Engineer: The target is a bacterial 3-demethylubiquinone-9 3-methyltransferase domain protein.

Target sequence: MNGQRFSAYNGGPEFKFSWGVSFMIHVETQKEVDHYWNALSEGGKELMCGWVEDKFGMVWQVTPNILLELISHKDPIKREKATQAMLKMRKIDISVLKEAVK

Starting nanobody, numbered sequentially: QVQLVESGGGLVQAGGSLRLSCAASGSTKIPFYVGWYRQAPGKQRELVAAILMPIYILYADSVKGRFTLSRDNAKNTVYLQMNSLKPEDTAVYYCNVMSYQPYWGQGTQVTVSS

Here is the predicted structure of the unmutated complex.
Amino acid sequence: MNGQRFSAYNGGPEFKFSWGVSFMIHVETQKEVDHYWNALSEGGKELMCGWVEDKFGMVWQVTPNILLELISHKDPIKREKATQAMLKMRKIDISVLKEAVK
Amino acid sequence: QVQLVESGGGLVQAGGSLRLSCAASGSTKIPFYVGWYRQAPGKQRELVAAILMPIYILYADSVKGRFTLSRDNAKNTVYLQMNSLKPEDTAVYYCNVMSYQPYWGQGTQVTVSS
């Protein structure tokens, strides 16, 4: 692994017994986004907002760190623009996110 | 297919509370994204609150501290608890789910009187 960071989530205290486990893959570059997205979606299903279901039914989000930075940005205009851009994506496109917040 | 039904809207005096519900039906593996939007007459639809990631719920600045979004996966239902309501919160409220495609409810009217 290239020092990739993984996070596993149950849906928090409100999400009990009727929901599955999901994982986030934290990456830096579009190449890394594309790599994991293509690998995970092969034989699987592309979802919205960076989510993908692999061929074994496991759900992942391939999440470039810039996405997290922008949707939690202290500037509310940048937060909103980044959020609206993400909501229109399947695989996350970093350049589109950066353009949206200019 | 996912069908979304909103409920819990109505007329309430300023300072009051309402709890909106969005029940999802259909057989689907819904990812964690769920959002509430609102649209007042003559205005553009705006995001109110959304679960964007497992660890992050976004609230519009205008509702932060007053509204709480929660989810009961056993009932396949999302709630928006709205406290300290103001007349400017008057709008049709829509729930939204992002799965294989976006899904929208029909909306529920919230009216906050002075």

Analyst: Every structure and outcome here is computed, and none is measured.

Engineer: The first step changes the binder's CDR2, with Leu52→Pro and Ile55→Leu. What happens?

Analyst: Predicted binding is about the same, so the starting design remains the template, the best so far. Leu52 lies against the target's helical Ile71, Thr83 and Met86, while proline reaches only Ile71. Leu55 meets target Tyr9 as isoleucine does, and binder Tyr56 picks up target Leu68, which may offset the loss.

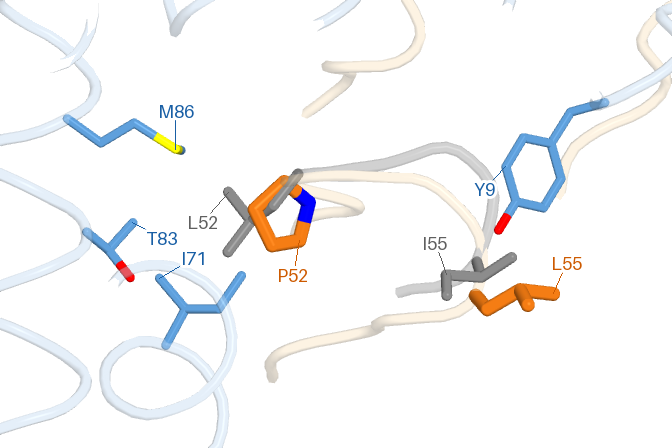
Leu52→Pro and Ile55→Leu, with old side chains gray, new ones orange, and target Tyr9, Ile71, Thr83 and Met86 blue. The close-ups each come from a single predicted structure, whose polar contacts are dashed; a bond that most other predictions lack is treated as absent in the text.

Engineer: What about Lys29→Asp in CDR1 with Tyr100→Phe in CDR3?

Analyst: That pair is predicted to bind far worse, with no reliable placement on the target. In the template, Lys29 forms a salt bridge to target Glu53, and Tyr100 hydrogen-bonds to the same glutamate. Aspartate could repel it and phenylalanine lacks a hydroxyl, but the two effects can't be separated.

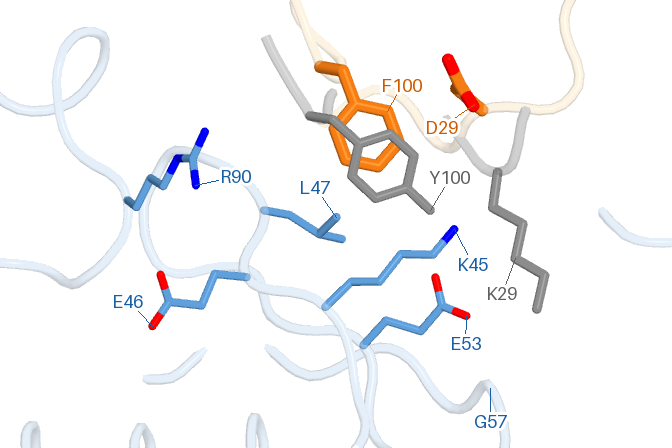
Lys29→Asp and Tyr100→Phe, with target Lys45, Leu47, Glu53 and Arg90.

Engineer: And Tyr56→Ile with Leu58→Tyr, both in CDR2?

Analyst: The prediction is worse binding, in a shifted position. Tyr56 rests on target Ile71 and Ser72 and hydrogen-bonds to the Ile71 backbone, whereas isoleucine makes no lasting contact. Tyr58 trades leucine's contacts with target Arg79 and Thr83 for a hydrogen bond to Glu80. Binder Leu52 and Met53 also lose helix contacts, suggesting the loop sits less snugly.

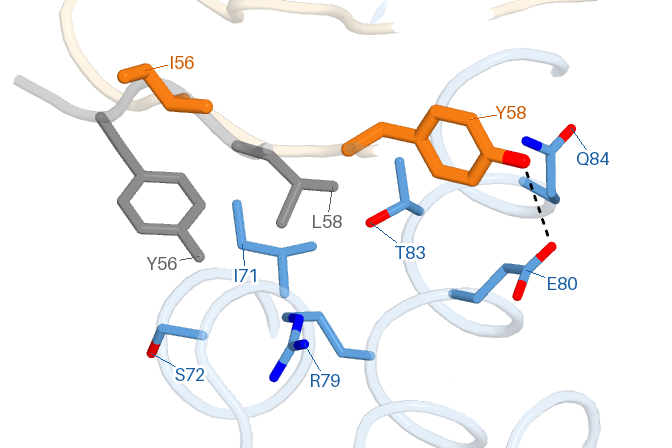
Tyr56→Ile and Leu58→Tyr, with target Ile71, Ser72, Arg79, Glu80 and Thr83.

Engineer: How does Lys29→Glu fare with Ser99→Val in CDR3?

Analyst: It is predicted to bind worse, and its placement is uncertain. Glutamate would put a negative charge near target Glu53. Ser99 bonds backbone to backbone with target Met48, which valine could do in principle, but there is no dependable structure to show whether it does.

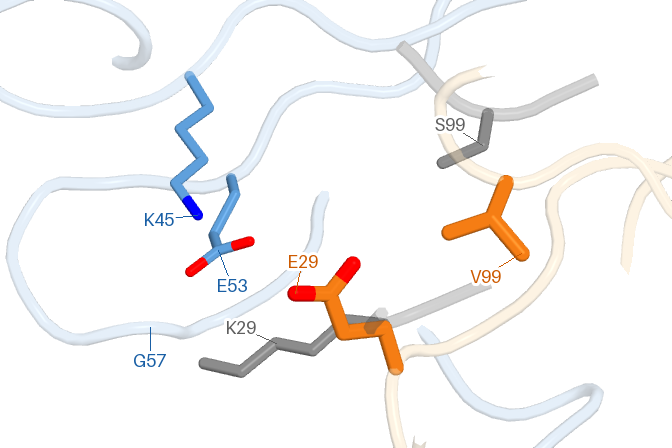
Lys29→Glu and Ser99→Val, with target Lys45, Glu53 and Gly57.

Engineer: Take Pro31→Ile in CDR1 together with Ile55→Val.

Analyst: This design is predicted to bind worse. Pro31 sits against target Trp51 and Ile55 against Tyr9, and neither replacement holds a contact. The nanobody moves, and its Lys29 salt bridge breaks. Proline may help shape CDR1, though this pair alone can't establish that.

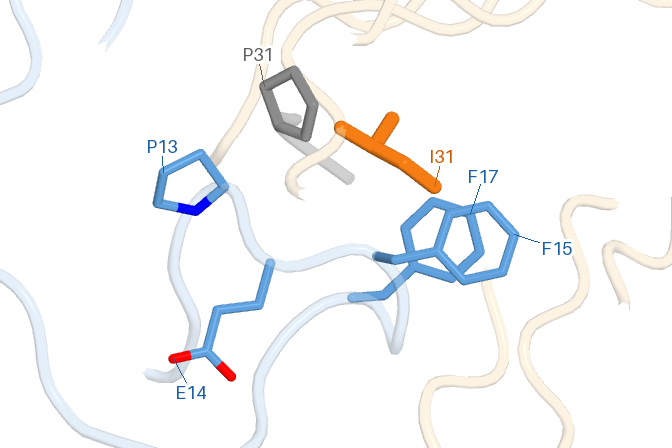
Pro31→Ile, with the old binder overlaid on the new pose, beside target Pro13, Glu14, Phe15 and Phe17.

Engineer: What does Phe32→Pro in CDR1 do alone?

Analyst: Modelled binding gets worse. Proline keeps phenylalanine's contacts with target Ser22 and Trp51 and adds Val59, but the nanobody settles differently. Binder Leu52 gains a backbone hydrogen bond to target Gln61 while leaving Ile71, binder Tyr33 leaves target Leu87 for Leu47 and Trp51, and the Lys29 salt bridge goes. The lost helix contacts may outweigh the gains.

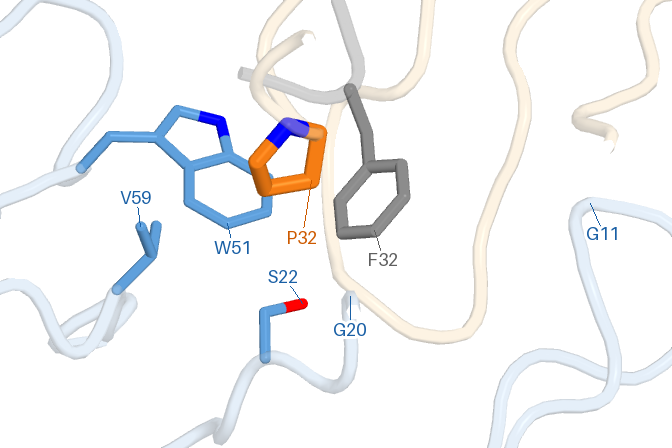
Phe32→Pro, with target Gly20, Ser22, Trp51 and Val59.

Engineer: And Ile55→Val by itself?

Analyst: Predicted binding is essentially unchanged. The smaller valine still reaches target Tyr9, so the earlier paired setback probably comes from Pro31→Ile or the combination. The binder's Lys29 salt bridge disappears here too, which suggests it isn't essential.

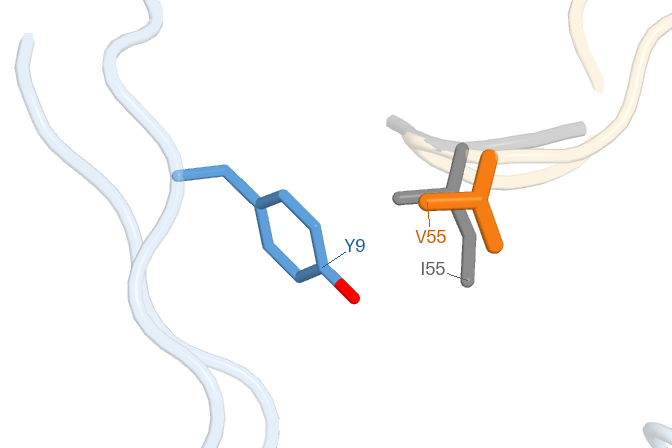
Ile55→Val, with target Tyr9.

Engineer: What about Ile51→Asn and Leu58→Ala in CDR2?

Analyst: Together they are predicted to bind better, and this becomes the template. Binder position 51 has no persistent target contact before or after, and alanine gives up leucine's contacts with target Arg79 and Thr83. Nearby, binder Ile55 gains target Met24 and binder Tyr56 gains target Leu68. The loop may settle better on that hydrophobic surface, but neither change can be credited alone.

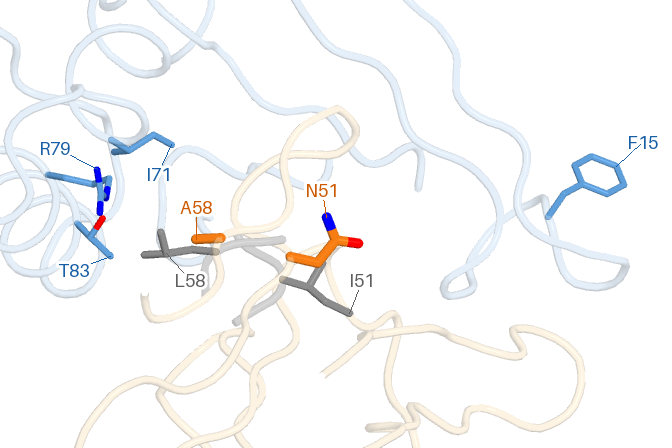
Ile51→Asn and Leu58→Ala, with target Phe15, Ile71, Arg79 and Thr83.

Engineer: From there, how do Lys29→Ser and, in CDR3, Met98→Ala fare?

Analyst: They are predicted to bind far worse, and no trustworthy arrangement emerges. Serine can't form the salt bridge to target Glu53, and alanine removes most of a side chain that covers target Met48, Cys49 and Leu87. Since the bridge has been dispensable once, the lost hydrophobic cover is a plausible cause, though it isn't isolated.

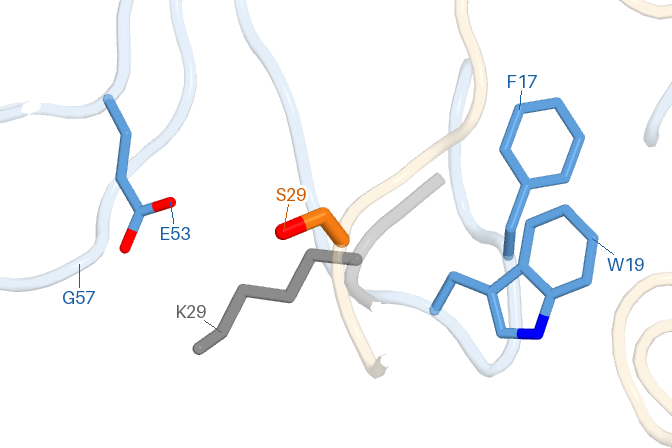
Lys29→Ser, with target Phe17, Trp19, Glu53 and Gly57.

Engineer: What does Phe32→Pro do on this template?

Analyst: Here it is predicted to bind far better, and it is carried forward. Proline again touches target Ser22, Trp51 and Val59, and binder Leu52 again gains the backbone bond to target Gln61, this time keeping Ile71. Binder Lys29 gains target Trp19 and binder Tyr33 gains target Cys49, although Met98 loses target Leu87 and Tyr100 its bond to target Glu53. The two backgrounds differ only by Ile51→Asn and Leu58→Ala, which perhaps let CDR2 keep its helix contacts as CDR1 adjusts.

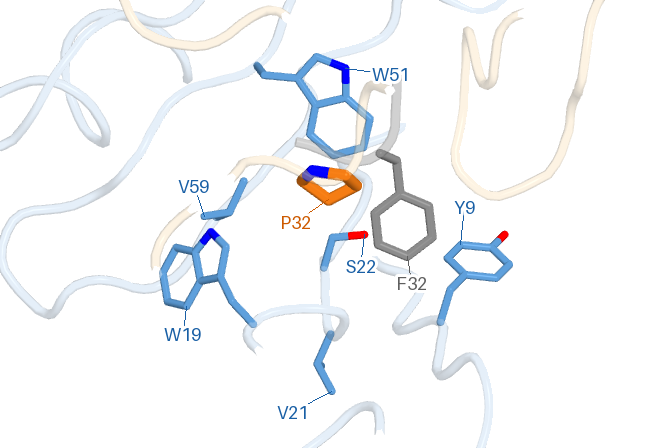
Phe32→Pro, with target Trp19, Ser22, Trp51 and Val59.

Engineer: And Lys29→Ala with Ile30→Arg in CDR1?

Analyst: Worse binding is predicted. Alanine loses lysine's contact with target Trp19. Ile30 only grazes that tryptophan, and arginine merely brushes it along with target Gly20, Val21 and Val59. Binder Met98 regains target Leu87, but Leu52 loses target Thr83. The glancing contacts apparently don't replace the firmer ones.

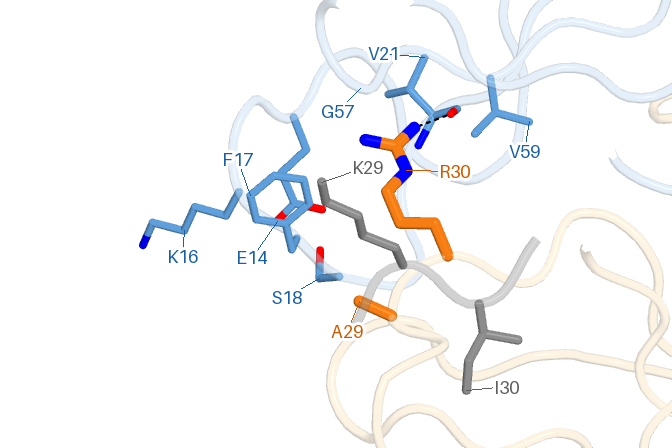
Lys29→Ala and Ile30→Arg, with target Phe17, Ser18, Val21 and Val59.

Engineer: How about Leu52→Phe with Ser99→Gly?

Analyst: This pair is predicted to bind far worse, which the contacts don't explain. Phenylalanine keeps leucine's partners and adds a backbone bond to target Trp51, while glycine keeps the bond to target Met48. The ring might crowd the helices, or glycine might loosen CDR3.

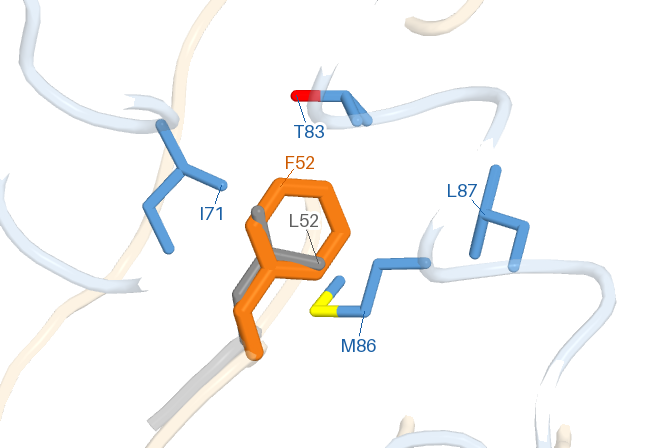
Leu52→Phe, with target Ile71, Thr83, Met86 and Leu87.

Engineer: What comes of Lys29→Asn with Ile55→Tyr?

Analyst: Predicted binding is far worse. Asparagine still meets target Trp19, and tyrosine still meets target Tyr9 and Met24. The losses lie elsewhere: binder Tyr33 leaves target Cys49, Met53 leaves target Met24, and Tyr56 loses its bond to the target's Ile71 backbone. With leucine and valine tolerated earlier at position 55, a bulky ring may be displacing its neighbors, though asparagine could contribute.

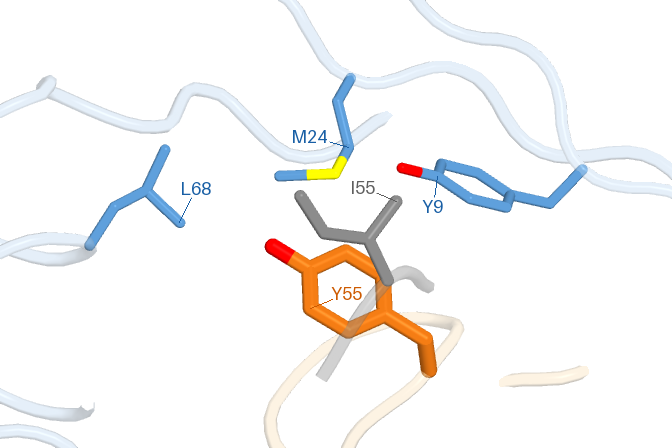
Ile55→Tyr, with target Tyr9, Met24 and Leu68.

Engineer: And Ser99→Thr with Tyr100→Asp in CDR3?

Analyst: This one is predicted to bind better and becomes the template. Both backbone hydrogen bonds persist, from position 99 to target Met48 and from 100 to target Arg90, while binder Pro102 eases off Met48. No new contact accounts for the gain. Threonine may favor an extended backbone, and aspartate may suit the positive charge of Arg90, though no salt bridge appears.

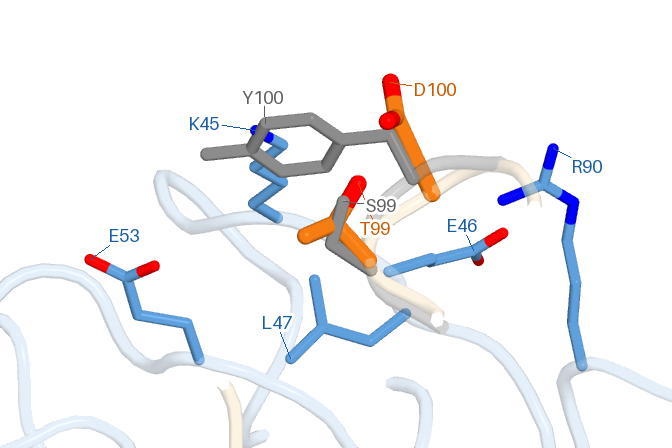
Ser99→Thr and Tyr100→Asp, with target Lys45, Glu46, Leu47 and Arg90.

Engineer: In the same loop, what about Met98→Val and Pro102→Phe?

Analyst: They are predicted to bind worse. Valine retains methionine's contact with target Met48, and phenylalanine reaches target Leu87, where proline only skims Met48. That looks like a gain, so the explanation may lie in losing methionine's reach or proline's restraint on the loop.

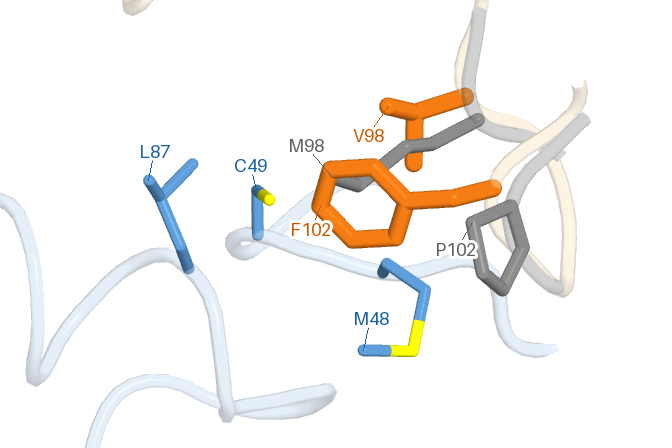
Met98→Val and Pro102→Phe, with target Met48, Cys49 and Leu87.

Engineer: How does Met53→Leu in CDR2 do?

Analyst: It makes little difference to predicted binding, and the template keeps methionine. Leucine holds the hydrophobic contacts with target Met24, Leu67, Leu68 and Ile71 but misses the polar Gln61 and Thr63. Filling the hydrophobic part of this pocket seems to matter most.

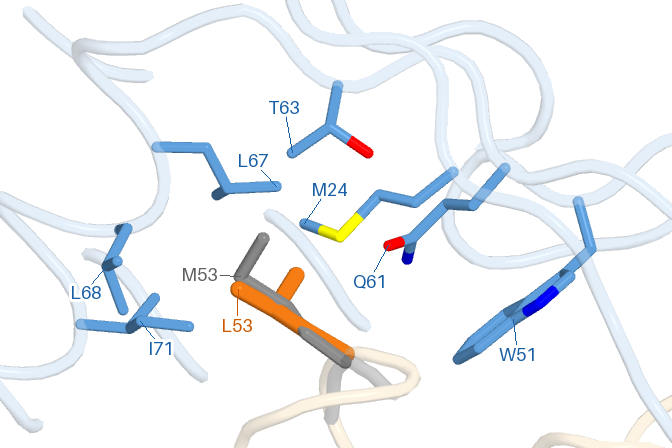
Met53→Leu, with target Met24, Gln61, Thr63, Leu67, Leu68 and Ile71.

Engineer: And Tyr56→Val?

Analyst: That single change is predicted to bind far worse. Tyrosine spans target Leu68, Ile71 and Ser72 and hydrogen-bonds to the Ile71 backbone, while valine only touches Ile71. Together with the earlier isoleucine variant, this suggests that a short branched side chain can't replace the ring and its hydroxyl.

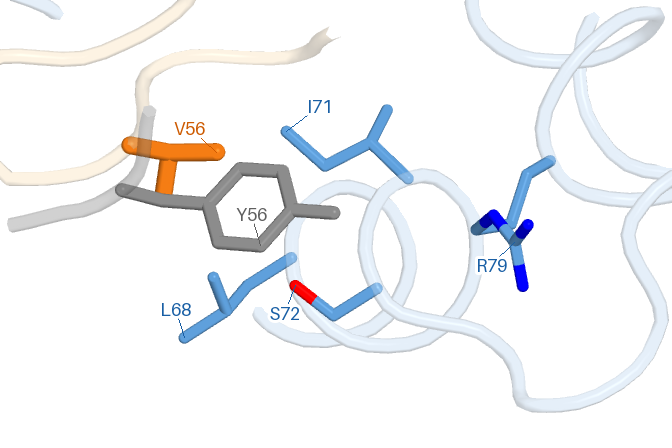
Tyr56→Val, with target Leu68, Ile71, Ser72 and Arg79.

Engineer: What about Leu52→Arg with Asp100→Asn?

Analyst: The prediction is far worse binding, with no credible docked position. Arginine would bring a long, charged side chain to where leucine nestles against target Ile71, Thr83 and Met86. Asparagine removes a negative charge near target Arg90, although it could still make the backbone bond. Either change might be responsible.

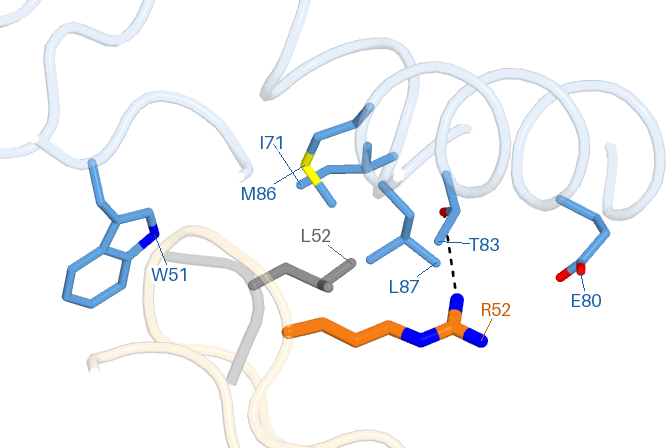
Leu52→Arg, with target Trp51, Ile71, Thr83, Met86 and Leu87.

Engineer: Which design is best overall?

Analyst: The one carrying Phe32→Pro, Ile51→Asn, Leu58→Ala, Ser99→Thr and Tyr100→Asp. It is predicted to bind far better than the start, with a confidently modelled interface.

Final sequence: QVQLVESGGGLVQAGGSLRLSCAASGSTKIPPYVGWYRQAPGKQRELVAANLMPIYIAYADSVKGRFTLSRDNAKNTVYLQMNSLKPEDTAVYYCNVMTDQPYWGQGTQVTVSS

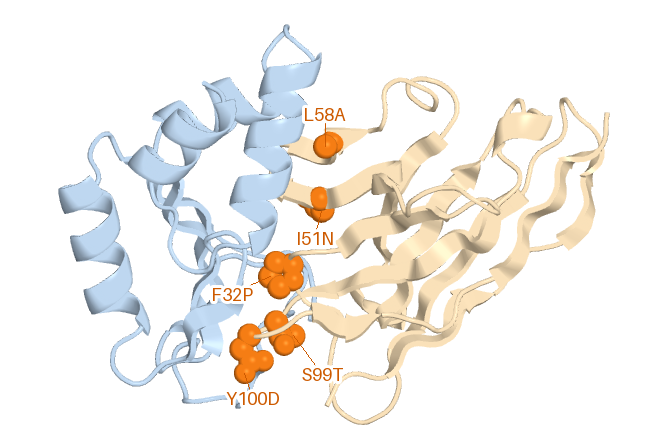
The final complex, with the target pale blue, the binder pale orange, and side chains that differ from the start as orange spheres.

Engineer: So what does this target want from a binder?

Analyst: The predictions favor a largely hydrophobic fit, secured by backbone hydrogen bonds. CDR2 carries much of it: leucine at 52 against target Ile71, Thr83 and Met86, methionine or leucine at 53 in the pocket by target Leu67 and Leu68, Pro54 against target Met24 and Trp51, and a modest aliphatic residue at 55. The clearest requirement is tyrosine at 56, lying along the helix and bonding to the target's Ile71 backbone.

In CDR1, they favor Lys29 against target Trp19, and Pro32 and Tyr33 around target Trp51, but Pro32 helps only once the binder has Asn51 and Ala58. In CDR3, they favor Met98 over target Met48, with Thr99 and Asp100 bonding through their backbones to target Met48 and Arg90. The framework's Asp61 keeps a salt bridge to target Arg79, though no step tests it.

Avoid short branched residues at binder position 56. On the weaker evidence of paired changes, also avoid aromatic or charged residues at 52, a large ring at 55, glycine at 99, shortening Met98, and replacing Lys29 or Pro31. Extra contacts alone don't guarantee better predicted binding, so judge each change by how the neighboring residues sit afterward.